Designing a nanobody against an OsmC family protein

The target is an OsmC family protein from Rheinheimera pacifica, with the sequence: MGIELRKSDSGTFRQTIRIRQHTLYADIAESIGGNGSAPDPHDLYDASLAACKAITVMMYAKNKNIPLEYVDLDLERDGAQEAKGLYILKVKLKFFGKLTEPDKQKLAEIAGKCPIHKLMTHSETQIITEVI

The starting binder is a nanobody (VHH), with the sequence: EVQLVESGGGLVQPGGSLRLSCAASGFTSNDNYMAWFRQAPGKEREFVAESDEDGKTDYGASVVGRFTMSRDDSKNTVYLQMNSLRAEDTAVYYCAAWRFEGKGFALNYWGQGTLVTVSS

The predicted pose of the binder on its target:
Amino acid sequence: MGIELRKSDSGTFRQTIRIRQHTLYADIAESIGGNGSAPDPHDLYDASLAACKAITVMMYAKNKNIPLEYVDLDLERDGAQEAKGLYILKVKLKFFGKLTEPDKQKLAEIAGKCPIHKLMTHSETQIITEVI
Amino acid sequence: EVQLVESGGGLVQPGGSLRLSCAASGFTSNDNYMAWFRQAPGKEREFVAESDEDGKTDYGASVVGRFTMSRDDSKNTVYLQMNSLRAEDTAVYYCAAWRFEGKGFALNYWGQGTLVTVSS
Repeated sequence: MGIELRKSDSGTFRQTIRIRQHTLYADIAESIGGNGSAPDPHDLYDASLAACKAITVMMYAKNKNIPLEYVDLDLERDGAQEAKGLYILKVKLKFFGKLTEPDKQKLAEIAGKCPIHKLMTHSETQIITEVI
Repeated sequence: EVQLVESGGGLVQPGGSLRLSCAASGFTSNDNYMAWFRQAPGKEREFVAESDEDGKTDYGASVVGRFTMSRDDSKNTVYLQMNSLRAEDTAVYYCAAWRFEGKGFALNYWGQGTLVTVSS
């Protein structure tokens, strides 16, 4: 099942994205000609990591019967050197539940092992683009 | 297809030792978290030990200092060395694999279990 991007009915750069039954939107900032009506592509890229870390930690805790109730995650982008190949995402995690300090330390370690983290840092991504 | 097969369970006296094995097929054990869990009659499943893909180990509080988990990647097998066994270690021991990659989160694979009985 793929991702389908189709024309949006509003805004010059706004995009409608379908993933199975789910709908997402993307746009760009007004300062560069968009409407700022939805997250930009970098925001979606960064958000995928945030979601991955939270879900991975929740699933790990469930399997080990660690009493984690929920996770708050704040992510800050530092892309100042992106053109030089350095893209920094600073993640702050807060864990809620009847947790010991060793529990919290383990959960933080597991967050660093989520699949999207590995894709972003340890994989060669091949992208094949065709005009049809 | 992923398959995990435990062996090495049995009857042992208090203070004794056993070594459990878990042979994996359908994936490489050094690409996954591997873990041991146990379940005693009438109790919830309890975390025993885990090993990450780099071989770093972690243990449940009830077994730390007595149990040692190790990996033999050439045989695609993980082990649980259980020393200083006590009656409360009596349980069915399960091997599990935990994936953090591919198409989904936490594709949990479990073995059939091997019974360990510690009694006089």

Residues are numbered sequentially along each chain, without an antibody numbering scheme. The site on the target is mostly helical. One stretch carries C52, I55, T56, M59, Y60, N63 and K64, and another carries K106, E109, I110, K113, P115 and K118, while R20 and N65 lie in loops. The surface thus combines nonpolar side chains with several lysines. Every structure and outcome described here is computed, and none is measured. All mutations are in the binder.

1. The first variant is N30S+F105L+A106L+N108S. N30, in CDR1, has no lasting contact with the target. In CDR3, F105 packs against target C52, I55, M59 and P115, A106 rests on M59, and N108 hydrogen-bonds to N63. Predicted binding is stronger, and this becomes the best design so far. L105 retains target I55 and P115, L106 covers M59 and Y60, S108 only grazes N63, and S30 stays free. Binder Y33 gains a hydrogen bond to target E109, although salt bridges from CDR2 to target E109, K113 and K118 are lost. The leucines may fit the nonpolar surface better, but this variant cannot separate the four mutations.

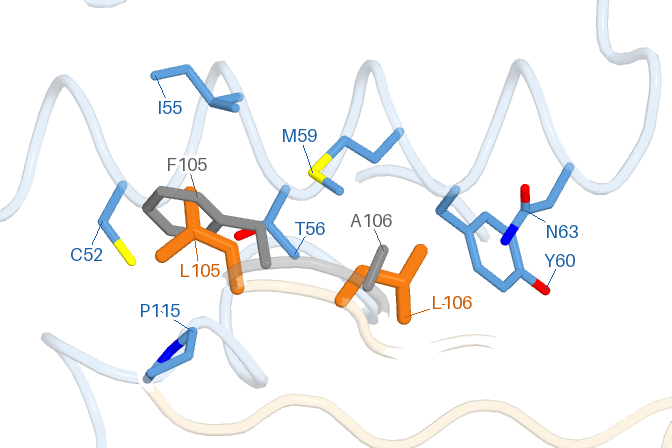
F105L and A106L are shown near target I55, M59, Y60 and P115, with old side chains in gray, new ones in orange and target residues in blue. In every panel, a dashed line is a polar contact in that particular model; some don't hold up in repeat predictions, and the text doesn't count them.

2. In Y33H+L106K, the CDR1 tyrosine being replaced packs against target I110 and K113 and hydrogen-bonds to E109, while the leucine lies on target M59 and Y60. Predicted affinity falls. H33 only brushes target Y60 and I110, and K106 of the binder finds no stable partner. A smaller ring and a charged side chain probably both suit these nonpolar contacts poorly.

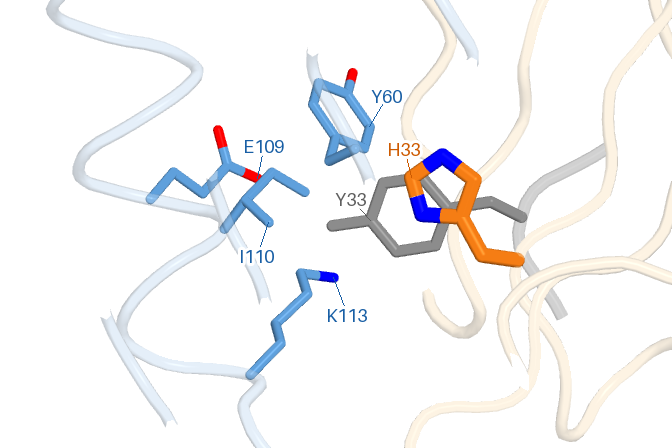
Y33H is shown with target Y60, E109, I110 and K113.

3. Y33N+W98V changes the same tyrosine together with W98 of CDR3, which lies against target Y60, N63 and K64. The variant is much less likely to bind, by the model. No reliable binding arrangement emerges, so new contacts cannot be described. Replacing two broad rings with short side chains presumably removes too much packing surface.

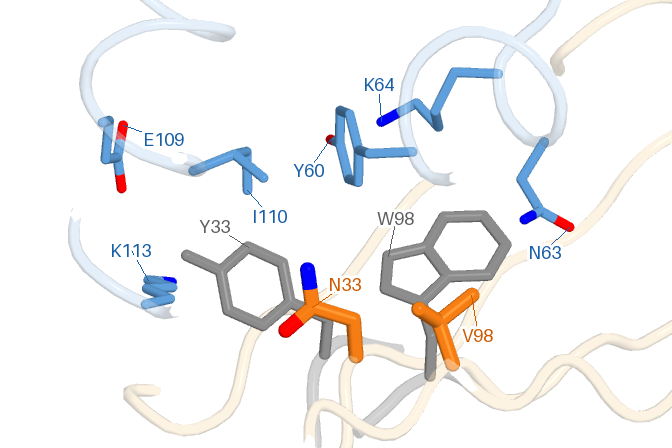
Y33N and W98V are shown with target Y60, N63, K64, I110 and K113.

4. D54K reverses the charge of a CDR2 residue that makes no persistent contact with the target. Predicted affinity is essentially unchanged, and the mutation is not kept. The lysine also stays clear of the target, which probably explains why its charge matters so little.

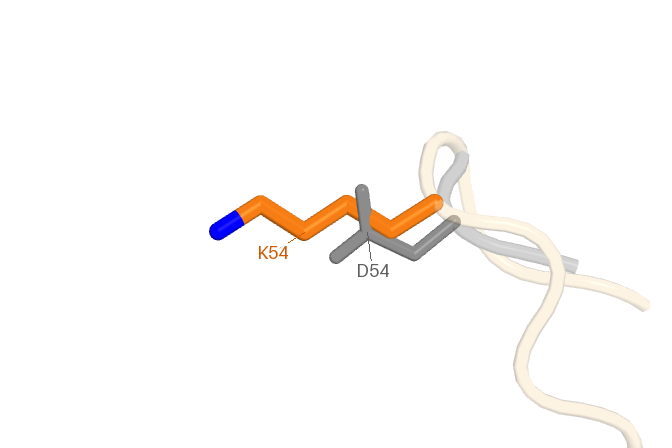
D54K is shown, with no target residue close enough to draw.

5. F100R replaces a CDR3 residue whose ring packs against target T56, Y60, I110 and K113, and whose backbone hydrogen-bonds to K118. Predicted binding is far weaker, and the model cannot place the binder with confidence. Arginine likely fails to fill this partly nonpolar niche, and it brings positive charge toward the target's lysines.

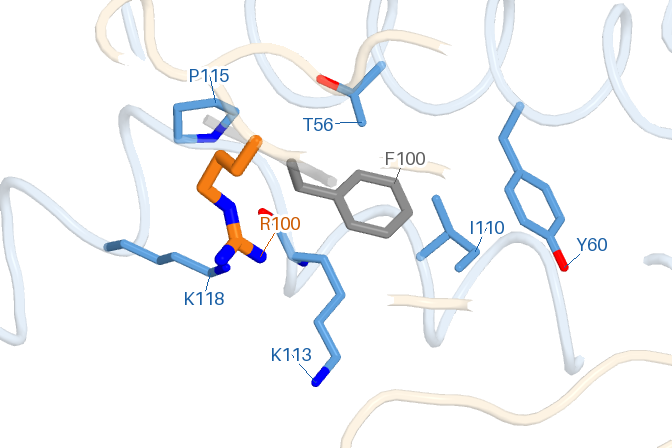
F100R, laid onto the earlier design's pose, is shown with target T56, Y60, I110, K113 and K118.

6. E53D+K103R preserves the charge at both positions. E53, in CDR2, forms a salt bridge with target K113, and K103, in CDR3, sits near the similarly charged target R20. Predicted affinity rises, and both mutations are carried forward. D53 keeps the salt bridge and R103 remains near R20. Elsewhere, binder Y33 loses its hydrogen bond to target E109, and binder E50 its salt bridge to target K106. These contacts do not explain the gain.

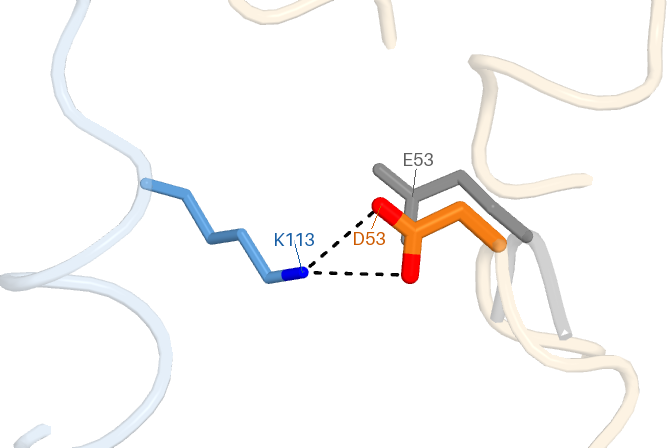
E53D is shown with target K113.

7. Y33G+D53S alters the tyrosine, now resting on target Y60 and I110, and the aspartate paired with target K113. Predicted affinity is much lower, and no dependable model of the complex results. Glycine offers no side chain for packing and serine no charge for a salt bridge, so either loss could be responsible.

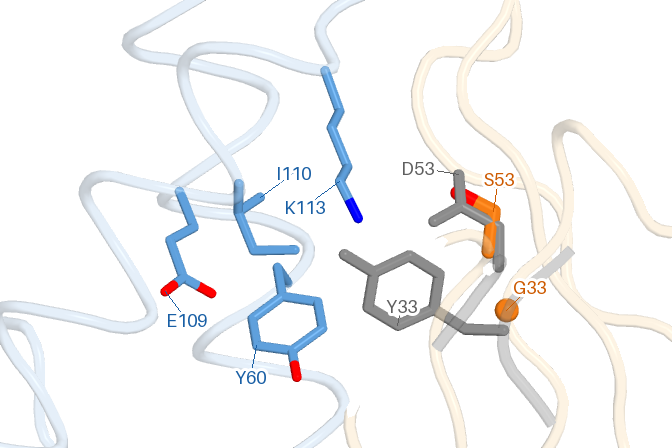
Y33G and D53S are shown with target Y60, E109, I110 and K113.

8. The next variant is D53Q+E101Y+G102W+L105V. D53 pairs with target K113; in CDR3, E101 and G102 skim target P115, while L105 packs against I55 and P115. Predicted binding is far weaker, with the binder's position left uncertain. A lost charge, two bulky additions to the loop and a shortened nonpolar side chain are all plausible causes.

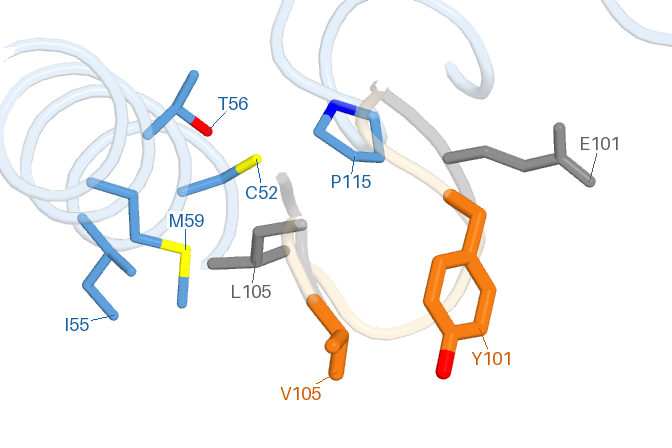
L105V and E101Y are shown with target C52, I55, T56, M59 and P115.

9. G102S adds a small side chain to the glycine that lightly touches target P115. Predicted affinity falls sharply. Serine makes the same light contact, but binder F100 loses its backbone hydrogen bond to target K118, and binder R103 moves away from target R20. Glycine can adopt backbone angles that are unfavorable for other residues, so its role is probably to let CDR3 take the shape that fits.

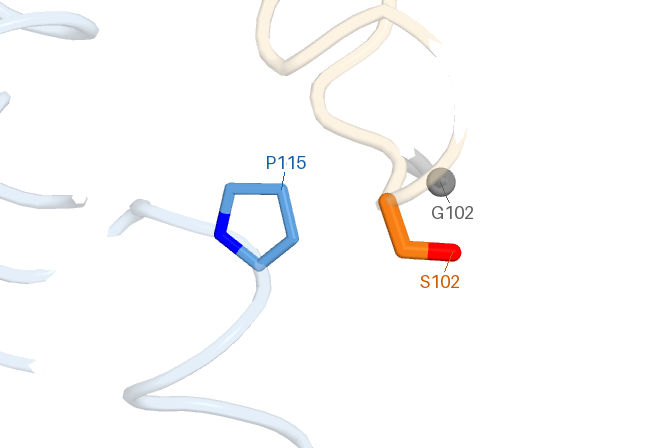
G102S is shown with target P115.

10. G102V+R103Y+L105M+S108R lies entirely within CDR3. Beforehand, G102 grazes target P115, R103 is near R20, L105 packs against I55 and P115, and S108 grazes N63. The model rates this variant much less likely to bind and gives it no convincing placement. Given variant 9, losing the glycine could be enough, though the other mutations may contribute.

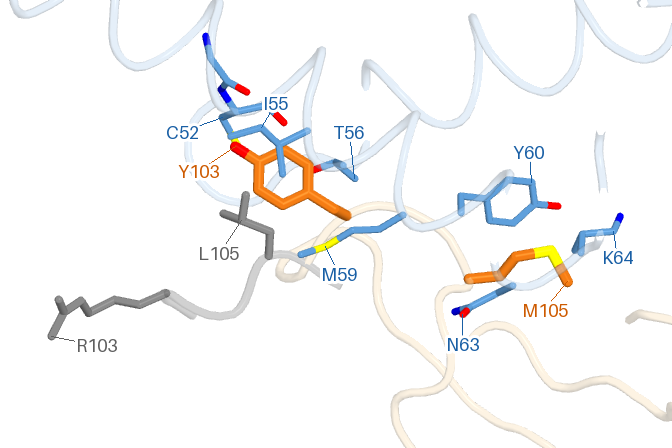
L105M and R103Y, laid onto the earlier design's pose, are shown with target residues including I55, T56, M59 and Y60.

11. L106A restores the starting alanine in place of the leucine that covers target M59 and Y60. Predicted binding is much weaker. Alanine reaches only M59. Binder F37 loses its packing against target K64, and F100 its bond to target K118, although binder E50 regains its salt bridge to target K106. This single mutation shows the leucine's value in the current design, probably as a side chain long enough to span both nonpolar neighbors.

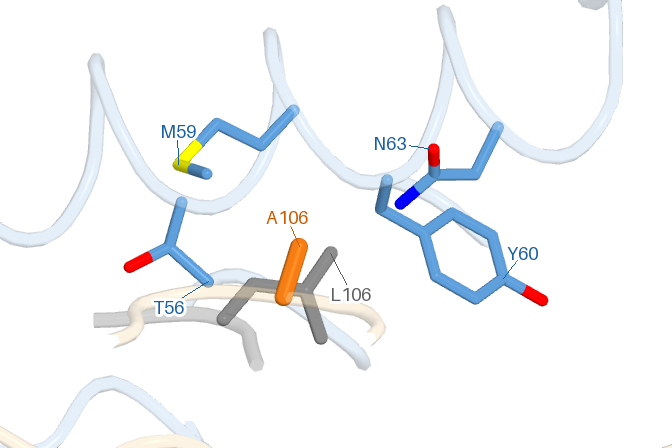
L106A is shown with target T56, M59, Y60 and N63.

12. S29I+Y33F changes two CDR1 residues: S29 has no regular target contact, and Y33 packs against target Y60 and I110. Predicted affinity stays about level, and neither mutation is kept. I29 remains away from the target, while F33 packs against target Y60, I110 and K113. The six-membered ring at position 33 therefore seems to matter more than its hydroxyl.

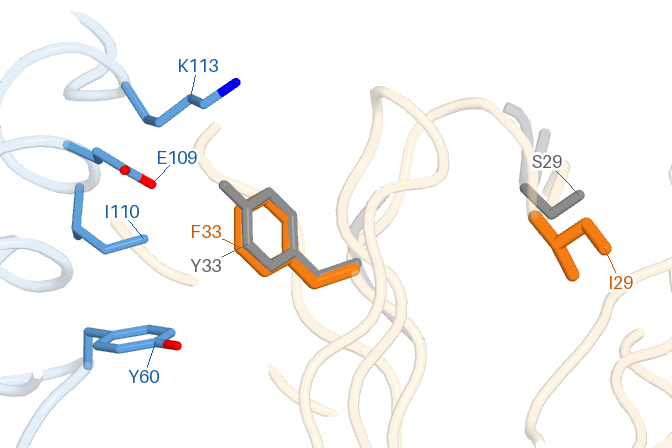
Y33F and S29I are shown with target Y60, E109, I110 and K113.

13. F100I puts a branched aliphatic side chain where the ring meets target T56, Y60, I110 and K113. Predicted affinity is lower. Isoleucine keeps the backbone bond to target K118 and packs against I110 and P115, but no longer against T56, Y60 or K113. Nonpolar character alone appears insufficient here, and the flat ring probably bridges the two stretches of the site better.

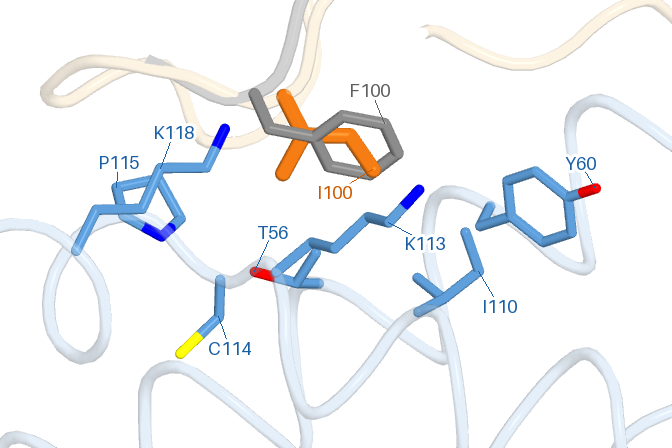
F100I is shown with target T56, Y60, I110, K113, P115 and K118.

14. D53Y+G104P replaces the partner of target K113 and a CDR3 glycine that just reaches target M59. Predicted binding is far weaker. Y53 makes only glancing contact with K113, P104 still just reaches M59, and binder F100 loses its backbone bond to target K118. The missing salt bridge, a loop constrained by proline, or both may account for the drop.

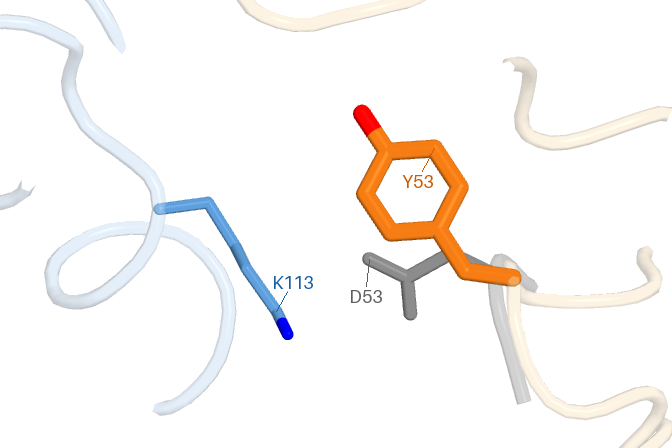
D53Y is shown with target K113.

15. Y33Q+F100Y changes two rings that both touch target Y60 and I110, with F100 also contacting T56, K113 and K118. Predicted affinity drops steeply, and the modelled complex is too uncertain to yield contacts. Glutamine removes the ring at position 33, while tyrosine adds a hydroxyl that may not fit at position 100. Their effects cannot be separated.

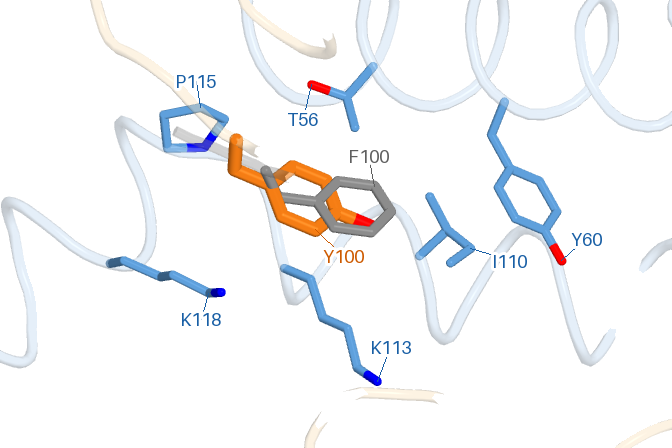
F100Y is shown with target T56, Y60, I110, K113, P115 and K118.

16. W98F shrinks the aromatic side chain that now lies against target N63 and K64. Predicted binding is about as strong as before, and tryptophan is retained. F98 packs against target Y60, N63 and K64. Binder E50 loses packing against target Y60 and K64, while polar contacts to target N63, K106 and E109 return. The smaller ring appears sufficient for this surface.

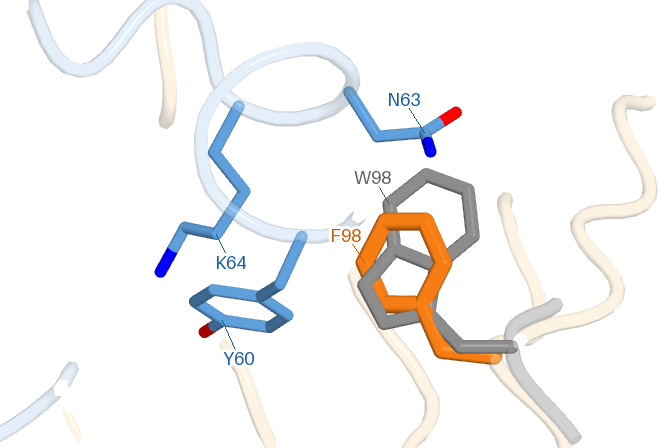
W98F is shown with target Y60, N63 and K64.

17. L107Q makes a CDR3 position polar where the leucine has no sustained contact with the target. Predicted affinity is higher, and the variant becomes the best design so far. Glutamine does not engage the target either, but binder E50 recovers its salt bridge to target K106. The benefit is presumably indirect, perhaps through the seating of the loop. That bridge alone is an incomplete explanation, since it also returns in variants 11, 13 and 16.

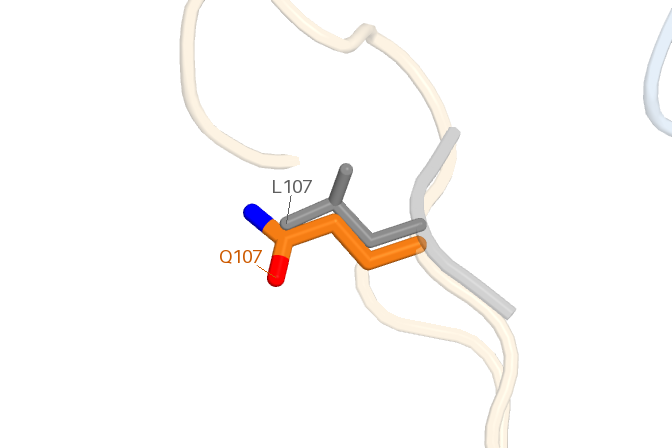
L107Q is shown, with no target residue close enough to draw.

18. R103Y removes the positive charge that lies near target R20. The variant is less likely to bind, by the model, so arginine stays. Tyrosine makes no lasting contact with the target. Relieving a like-charge pairing might be expected to help, and the contacts do not reveal why it fails to here.

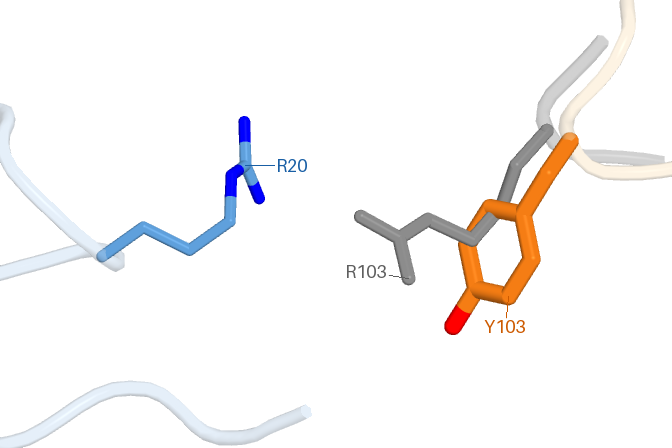
R103Y is shown with target R20.

The best design overall is variant 17, which carries N30S+E53D+K103R+F105L+A106L+L107Q+N108S. Its predicted binding is much stronger than that of the starting nanobody, although confidence in the modelled interface is only moderate.

Its sequence is: EVQLVESGGGLVQPGGSLRLSCAASGFTSSDNYMAWFRQAPGKEREFVAESDDDGKTDYGASVVGRFTMSRDDSKNTVYLQMNSLRAEDTAVYYCAAWRFEGRGLLQSYWGQGTLVTVSS

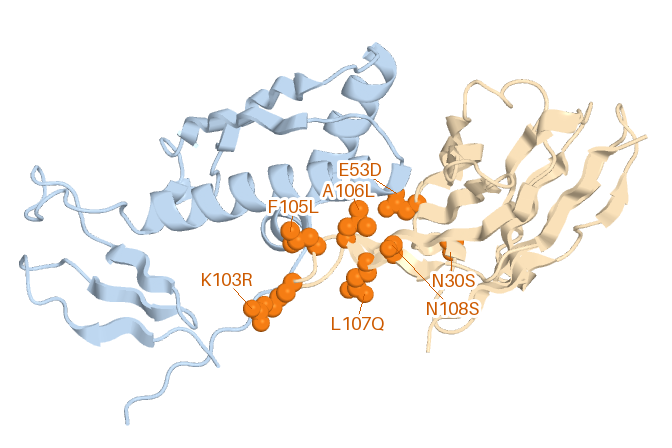
The whole final complex is shown with the target in pale blue, the binder in pale orange and side chains that differ from the start as orange spheres.

Against this target, the predictions favor a core of aromatic and aliphatic side chains. Binder position 100 does best with phenylalanine, packed against target T56, I110 and K113, with its backbone bonded to K118. Position 106 favors leucine across target M59 and Y60. Leucine at 105 covers target I55 and P115, though it is never tested alone. Aromatic rings appear to suit position 33 (tyrosine or phenylalanine, against target I110 and K113) and position 98 (tryptophan or phenylalanine, against target Y60 and N63).

Around this core, the favored design meets the target's lysines with acidic residues: D53 pairs with K113, E50 with K64 and K106, and D58 with K64. Binder framework residues F37 and F47 also pack against target K64, and R45 makes a backbone hydrogen bond with target N65. Of these positions, only 53 is varied, and always alongside other mutations.

The predictions also favor keeping G102 and R103 and placing glutamine at 107, although none packs closely against the target. They argue against adding a side chain at 102, shortening 106, or putting a charged or branched side chain at 100. Combinations that remove the acid at 53, or put a small or polar residue in place of the tyrosine at 33, are also best avoided.